The target is the LpdD-like chaperone-like domain-containing protein from Lactobacillus.

Target sequence: MKKTLTVAKSFQLKADCLLNNQDLLVNLTGGNIPHIGGVVTFDQKTKEETVVKFASHDGRLHKDIFLAQRLAEKIEKKLPGNLVINAGVHIDGISKEQIDDSFVMTDEIAKKILVWVQEETANFKDPTYTTHLKRDVSGKLI

Starting binder sequence: SEARRLVEEALRARDDEELEAILERFGELDPEDLEFIVEMLIHMPREDRERLRPVLAFVFYLLSQ

Predicted structure:
């Protein structure tokens, strides 16, 4: 399932979401030049969060990491599956207001993501396969 | 280091007014110290990072100039 979510204040923040069964990928972008800047993963089974950095000469990728971390931390424990977030937000001459808004808009995107994922997984329950395996007369799992 | 001490002092701030008073001192740091603070902010606990959101925003602003 795919969804595009947007929030706007002093600029527009966009989340392109892909739900692979229960696992969620989010591409969080905004401004002039969307890119891959900061990647955060969350393993729903182990509860392990991982941050991946990409090189930057001007510090802009540092904000991407913080936005990815913020989004992950707002949603990861409320999701049914694994999470991968890329953040790539680039605004030439970014203002203090735009920086503050990026955090506020990320929180609003988090709320929209949780609503959408809940809607898509509302009828989901534990897999229908049994917790113990049964074999037929040929030894094959049934 | 001065960067580490500033972050630790910011974490001890009791309210936004105390935190705002500390922010000016971050503006006096060189880019290498600001990069060190970024590494600290990435790896600190979520609760601390949320308390330091004004520091995050200000350091990012400084590095974006």
């Amino acid at each position: 399932m795919k969804k595009t979510l947007t929030v706007a204040k002093s600029f527009q923040l966009k989340a392109d979401c892909l739900l692979n069964n229960q696992d969620l990928l989010v591409n969080l972008t905004g401004g002039n030049i969307p890119h891959i800047g900061g990647v955060v993963t969350f393993d729903q089974k182990t509860k392990e969060e991982t941050v991946v950095k990409f090189a930057s000469h001007d510090g802009r990728l540092h904000k991407d990491i913080f936005l990815a971390q913020r989004l992950a931390e707002k949603i990861e424990k409320k999701l049914p599956g694994n999470l991968v977030i890329n953040a790539g937000v680039h605004i030439d001459g970014i203002s203090k207001e735009q920086i503050d808004d990026s955090f506020v808009m990320t929180d609003e995107i988090a709320k929209k993501i949780l609503v959408w994922v809940q809607e898509e997984t509302a009828n989901f329950k534990d897999p229908t396969y049994t917790t113990h395996l049964k074999r037929d007369v040929s030894g094959k799992l049934i | 280091s001065e960067a580490r001490r500033l972050v630790e002092e910011a974490l001890r701030a009791r309210d936004d007014e105390e935190l705002e008073a500390i922010l000016e001192r971050f503006g006096e740091l060189d880019p290498e110290d600001l990069e060190f603070i970024v590494e600290m902010l990435i790896h600190m606990p979520r609760e601390d990072r949320e308390r330091l959101r004004p520091v995050l925003a200000f350091v990012f602003y400084l590095l974006s100039q």

All structures and all shifts in binding described here come from computation, not from experiment.

The first design makes the changes R49Y+L63M in the binder's fourth helix. In the starting binder, the initial reference, R49 forms a salt bridge with target E73, while L63 only grazes target G59 and H62. Computed binding goes down sharply. The variant cannot be placed reliably on the target, so its contacts are unknown. Tyrosine cannot supply the charge that paired with E73, a plausible cost, although the methionine may also contribute.

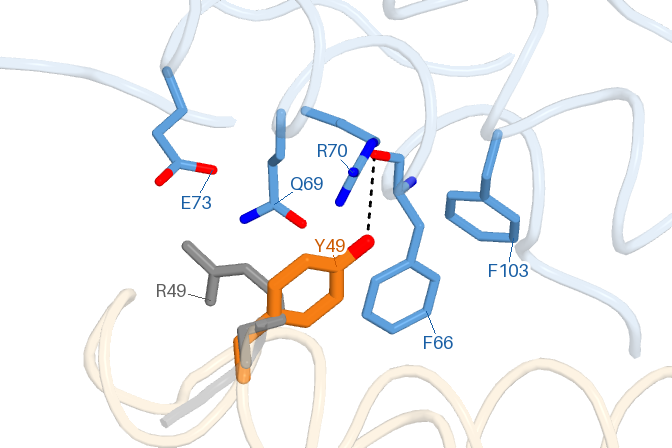
R49Y with target F66, Q69, R70, E73 and F103; in the close-ups, the old side chain is gray, the new one orange and the target's residues blue. Each close-up shows one of several predicted models, with close polar atoms joined by dashes; only those that persist from model to model count as bonds in the text.

The next design carries I42V+Y61E. Binder I42, in the third helix, rests against target V51, I65 and F66 and makes a backbone hydrogen bond to Q69; Y61, in the fourth, lies against target K96 and I99. The pair is expected to hurt, and again no dependable model of the complex emerges. Either a shorter side chain at 42 or a charge replacing the ring beside I99 could weaken the nonpolar contact.

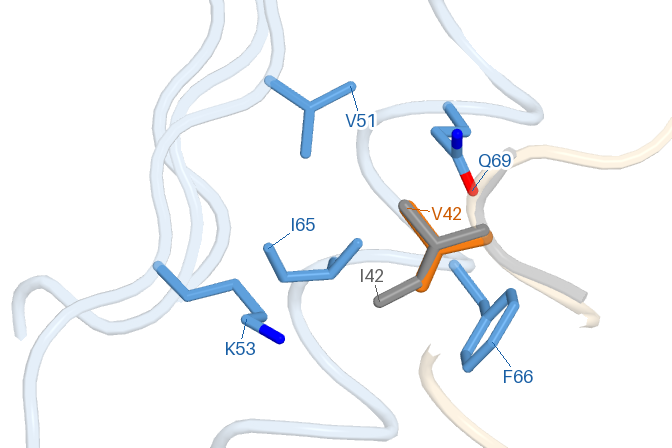
I42V with target V51, K53, I65, F66 and Q69.

R49N+R53F removes two arginines from the binder's fourth helix: R49, the partner of target E73, and R53, which sits near the like charge of target R70. These changes are expected to reduce affinity greatly. The binding geometry is uncertain, but any relief of repulsion from R70 appears to be outweighed. As in the first design, position 49 loses its positive charge, though neither design isolates that loss.

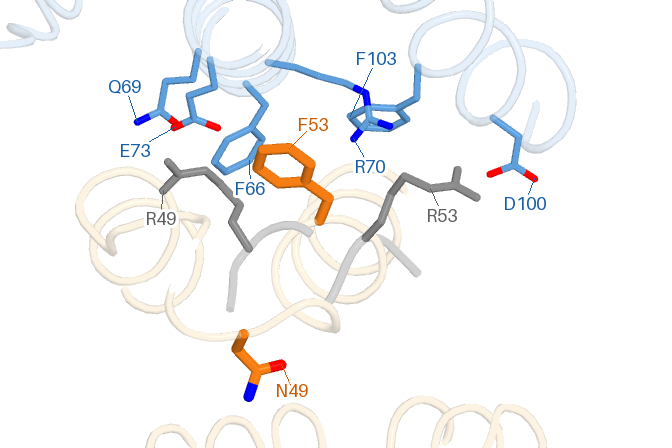
R49N+R53F laid onto the earlier design's pose, with target F66, Q69, R70, E73, D100 and F103.

V38L+L41A alters the third helix, where binder V38 touches target H62 and F66, and L41 also touches F66. Computed binding goes up, and this design becomes the reference. L38 and A41 both retain contact with F66, which now also meets binder R49 and F60, and F60 reaches target F103 as well. Redistributing bulk between the two positions may let the fourth helix settle closer to these exposed aromatic rings.

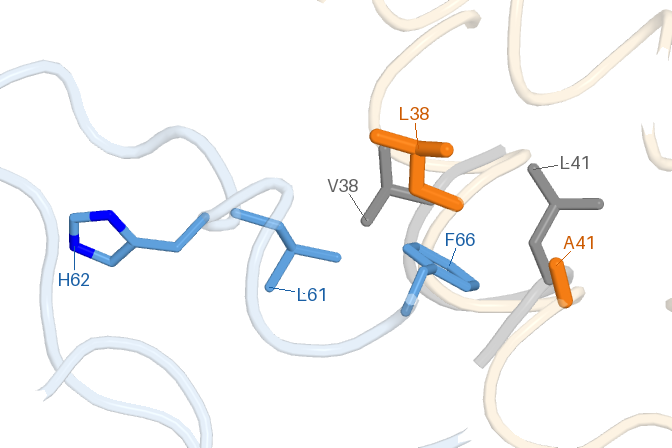
V38L+L41A with target L61, H62 and F66.

F58L+F60W changes two phenylalanines in the binder's fourth helix. F58 has only marginal contact with target K96, whereas F60 lies among target K63, F66, I99 and F103. The combination is expected to enhance affinity substantially, and both changes are carried forward. L58 remains peripheral, while W60 gives up F66 and adds L67 and I94. Binder E35 also gains a salt bridge with target K63, and L38 gains contact with L61 and K63. The larger indole probably fills this mostly hydrophobic site better, although the changes are not tested apart.

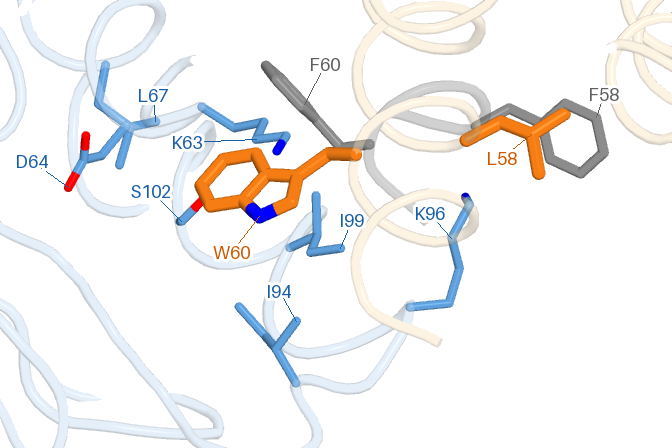
F58L+F60W with target K63, D64, L67, I94, K96, I99 and S102.

The following design is A41W+R53F. Binder A41 touches target F66, and R53, though still near target R70, by now forms a salt bridge with D100 and leans on F103. Computed binding goes down by a wide margin. W41 still meets F66 and F53 still meets F103, but the D100 bridge is gone. So are the bridge from binder E50 to R70 and the contacts of L38 with L61 and of R49 with F66. Tryptophan at 41 may be too bulky to preserve the fit around F66, and F53 offers no polar interaction in compensation.

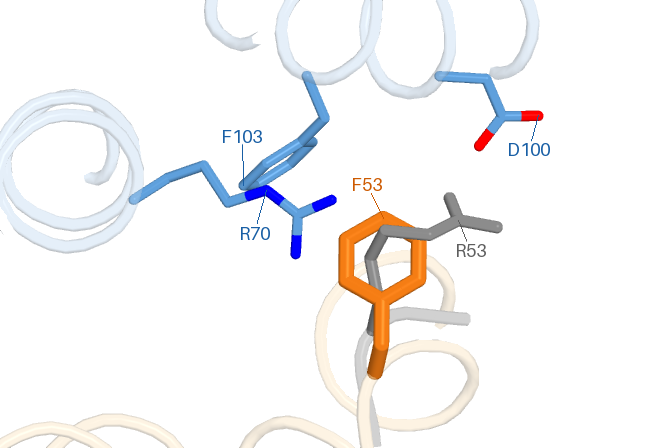
R53F with target R70, D100 and F103.

E39N+R49K modifies two salt bridges: binder E39 pairs with target K53, and R49 pairs with E73 while touching F66 and Q69. Computed binding stays about level, so the reference is retained. N39 scarcely reaches K53 and binder E35 loses its bridge to K63, but K49 keeps both E73 and Q69. Together with the tyrosine and asparagine variants, this suggests that a positive charge at 49 matters more than arginine itself.

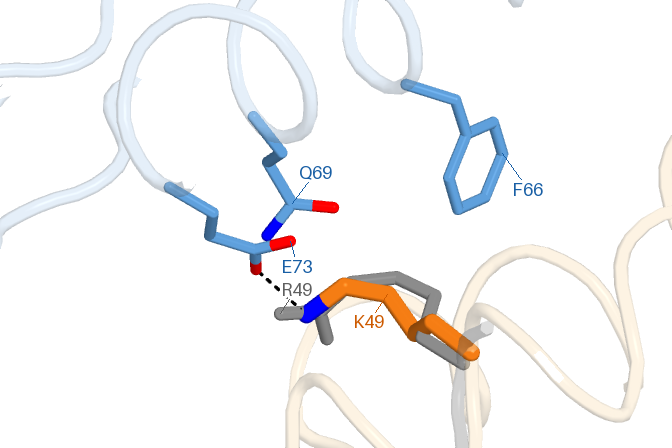
R49K with target F66, Q69 and E73.

E39D+R53Y shortens the binder's acidic partner for target K53 and replaces the arginine beside target R70, D100 and F103. The changes are expected to leave affinity essentially unaltered and are not kept. D39 preserves the salt bridge. Y53 lies against R70 and F103 and hydrogen-bonds to E73 and the backbone of R70, which may offset the lost bridges from binder positions 53 and 50. Phenylalanine lacks the hydroxyl for such bonds, although its different companion changes limit the comparison.

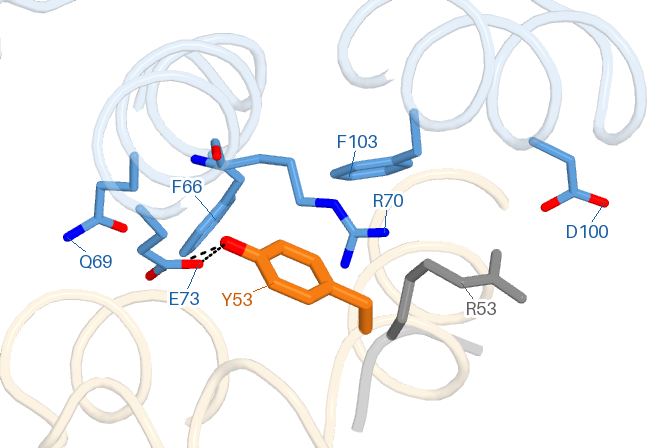
R53Y with target F66, Q69, R70, E73, D100 and F103.

In I42M+W60F, the outgoing binder I42 contacts target V51, K53, L61 and F66, and W60 contacts K63, L67, I94, I99 and F103. This design is expected to hurt binding. M42 trades V51 and L61 for I65, while F60 meets H62 and F66 but misses L67 and I94. The contacts that binder E35 and L38 gained on the arrival of tryptophan also disappear. That reversal supports a role for W60, without excluding a cost from methionine.

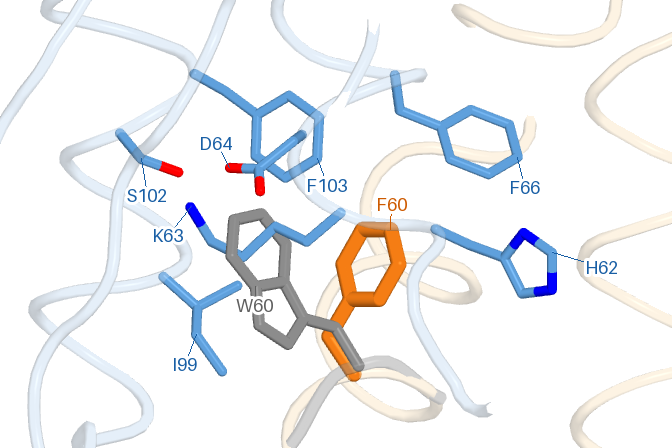
W60F with target H62, K63, D64, F66, I99, S102 and F103.

E35Y+A57Y places a tyrosine in each of the binder's two contacting helices. E35 touches target R60 and bridges to K63, and A57 sits just at the edge of target K96, I99, D100 and F103. Computed binding hardly moves, and the reference stands. Y35 hydrogen-bonds to K63, Y57 lies against I99, D100 and F103, and binder E32 picks up a salt bridge with R60. However, binder R53 loses F103 and Y61 loses I99, so the new ring at 57 may simply take over surface that was already covered.

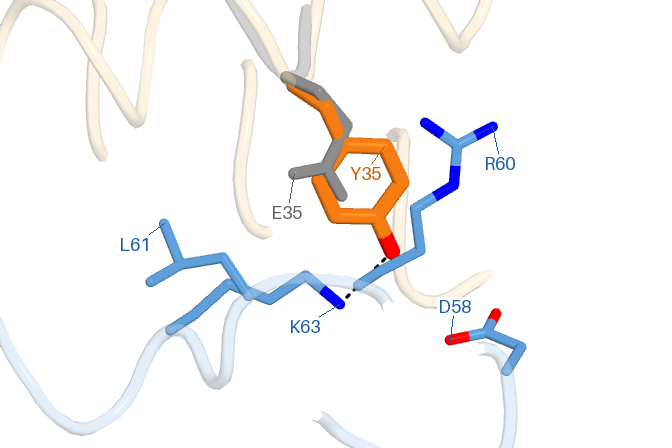
E35Y with target D58, R60, L61 and K63.

L38V+I42P returns to the third helix, where binder L38 touches target L61, K63 and F66, and I42 touches V51, K53, L61 and F66. The pair is expected neither to help nor to hurt appreciably, and is not adopted. V38 keeps the partners of leucine, while P42 retains only V51 and the backbone hydrogen bond to Q69. New hydrogen bonds, from binder H43 to K53 and from R49 to Q69, may compensate. Proline is perhaps tolerated because position 42 lies near the end of its helix.

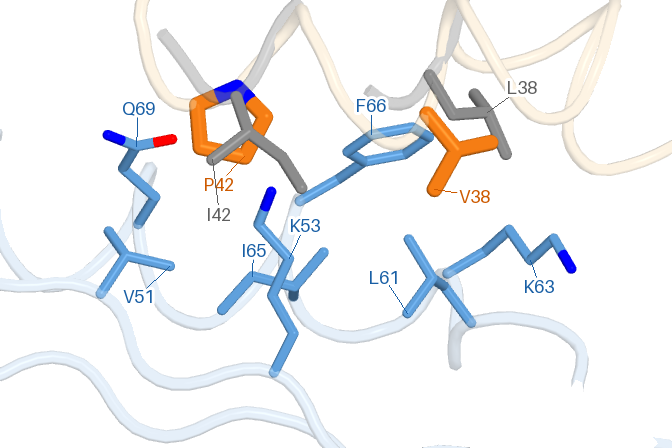
L38V+I42P with target V51, K53, L61, K63, I65, F66 and Q69.

L56I+S64R involves binder L56, which rests on target F66 from the fourth helix, and S64, a loop residue that only brushes target I94. These changes are expected to help, and the design becomes the new reference. I56 remains on F66 and R64 now lies against I94, while binder W60 loses I94 and I42 loses V51. The long aliphatic stem of arginine may cover I94 better than serine can, but the contacts alone do not clearly explain the gain.

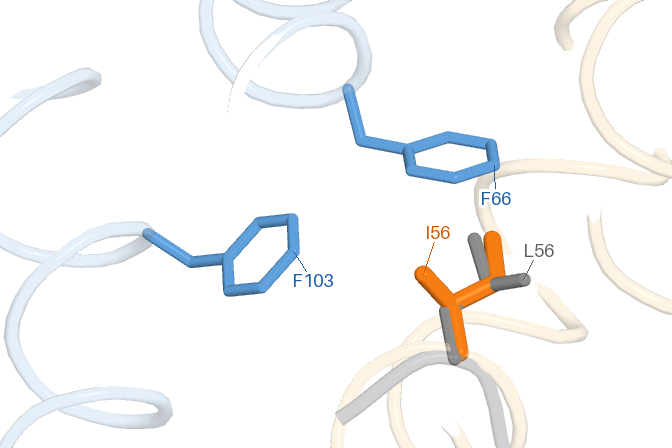
L56I with target F66 and F103.

R46A+W60I shrinks two residues of the binder's fourth helix. R46 lies against target E73, hydrogen-bonds to its backbone and forms a salt bridge with E76, close to the like charge of K77. W60 contacts target K63, D64, L67, I99 and F103. Computed binding goes down. A46 keeps only a touch on E73, I60 reaches only K63 and I99, and K63 loses binder E35, L38 and L63. Both the missing polar bonds and an underfilled tryptophan site are likely costs.

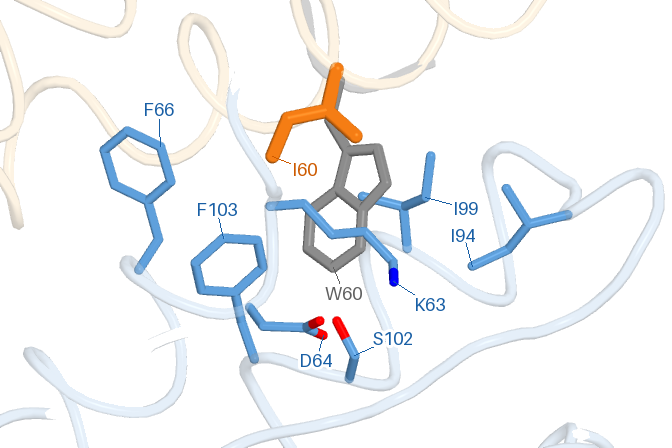
W60I with target K63, D64, F66, I94, I99, S102 and F103.

The next changes are L38F+I42E. Binder L38 sits against target L61, K63 and F66, and I42 against K53, L61, I65 and F66. The design is expected to reduce affinity. E42 gains a salt bridge with K53 but loses L61, F38 loses K63, and the bridge from binder E35 to K63 breaks. The new ion pair may not repay the cost of holding a carboxylate beside I65 and F66, and phenylalanine may fit less well at 38.

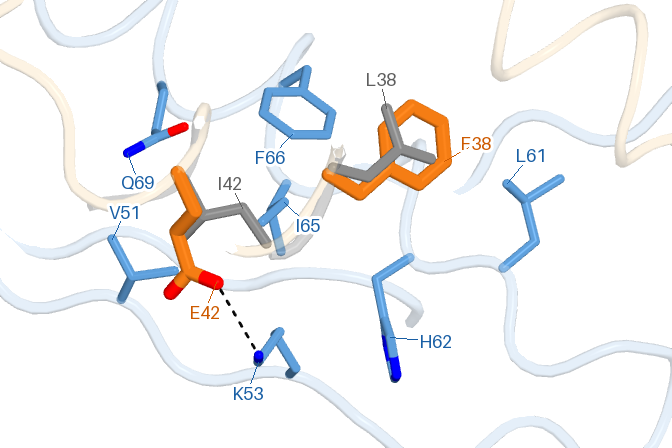
L38F+I42E with target V51, K53, L61, H62, I65, F66 and Q69.

L38R+I42K puts positive charges at the same two binder positions, whose aliphatic side chains cover target L61, I65 and F66. Computed binding goes down steeply, and the modelled complex is too uncertain for contacts to be assigned. The likely difficulty is that both charges would face a hydrophobic patch already bordered by the target's positive K53, R60 and K63.

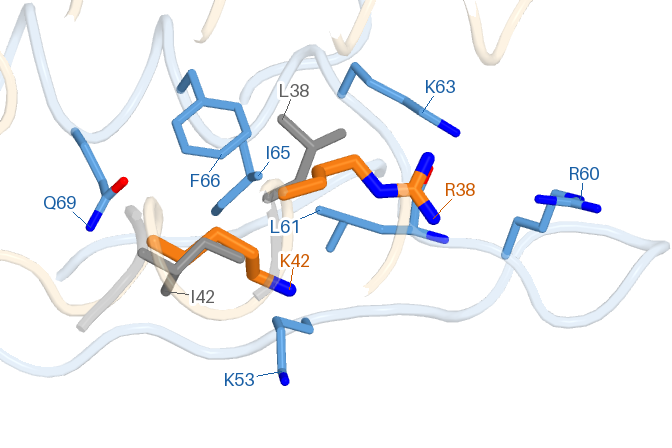
L38R+I42K laid onto the earlier design's pose, with target K53, R60, L61, K63, I65, F66 and Q69.

I42A+R46A truncates the binder residue that spans target K53, L61, I65 and F66, along with the arginine that engages target E73 and E76. The double change is expected to hurt. A42 retains only F66 and the backbone hydrogen bond to Q69, A46 makes no polar bonds, and binder L38 loses L61. Lost packing and lost electrostatic attraction could each account for the decline.

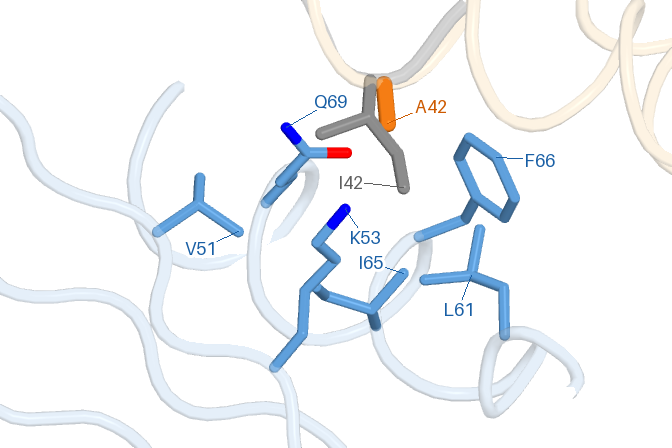
I42A with target V51, K53, L61, I65, F66 and Q69.

I56V+L63F acts on the fourth helix, where binder I56 touches target F66 and L63 touches target K63. The result is expected to reduce affinity. V56 still meets F66, and F63 adds R60 to its contact with K63, but binder E35 loses its salt bridge to K63. Valine may cover F66 less fully, or the ring may disturb K63. The contacts do not settle the matter, since that bridge is also lost in a design whose computed binding holds steady.

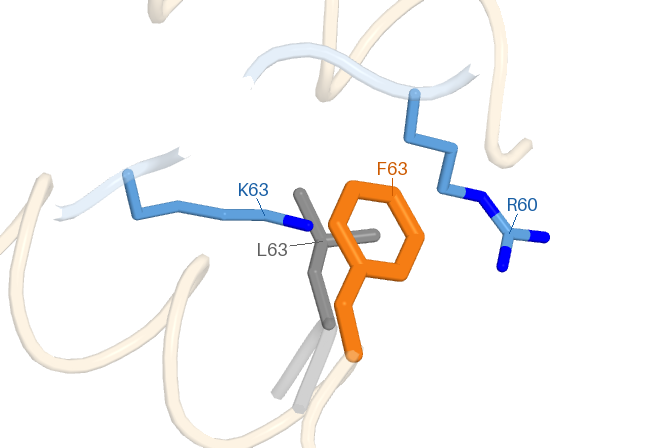
L63F with target R60 and K63.

The best design overall is the reference reached with L56I+S64R, which carries V38L+L41A+L56I+F58L+F60W+S64R relative to the start. Its computed binding is far stronger than that of the starting binder, and its interface is modelled with confidence.

Final binder sequence: SEARRLVEEALRARDDEELEAILERFGELDPEDLEFILEMAIHMPREDRERLRPVIALVWYLLRQ

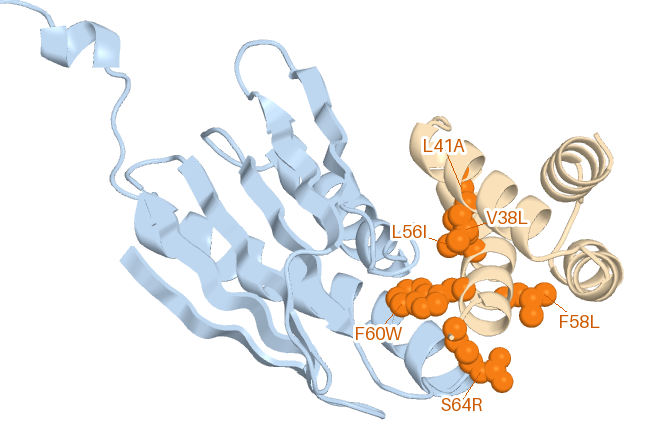
The whole final complex, with the target in pale blue, the binder in pale orange and the side chains that differ from the start as orange spheres.

For this target, the predictions favor a hydrophobic center with charged partners around it, though every preference is inferred from paired changes. Target F66 and its neighbors L61 and I65 are best served by aliphatic binder residues: leucine at 38, a small alanine at 41 and isoleucine at 42 and 56, with V38 and P42 tolerated together. The site formed by target K63, L67, I99 and F103 favors tryptophan at binder position 60, with Y61 alongside on I99 and R64 on I94.

At the rim, the predictions favor a positive residue at binder position 49 for target E73, arginine at 46 for E73 and E76, and arginine or tyrosine at 53 beside F103. The acids at binder positions 35 and 39, which face target K63 and K53, appear more replaceable. The changes to avoid are charges at 38 and 42, especially positive ones, a bulky residue at 41, a smaller one at 60, alanine at 46, phenylalanine at 53 and loss of the charge at 49.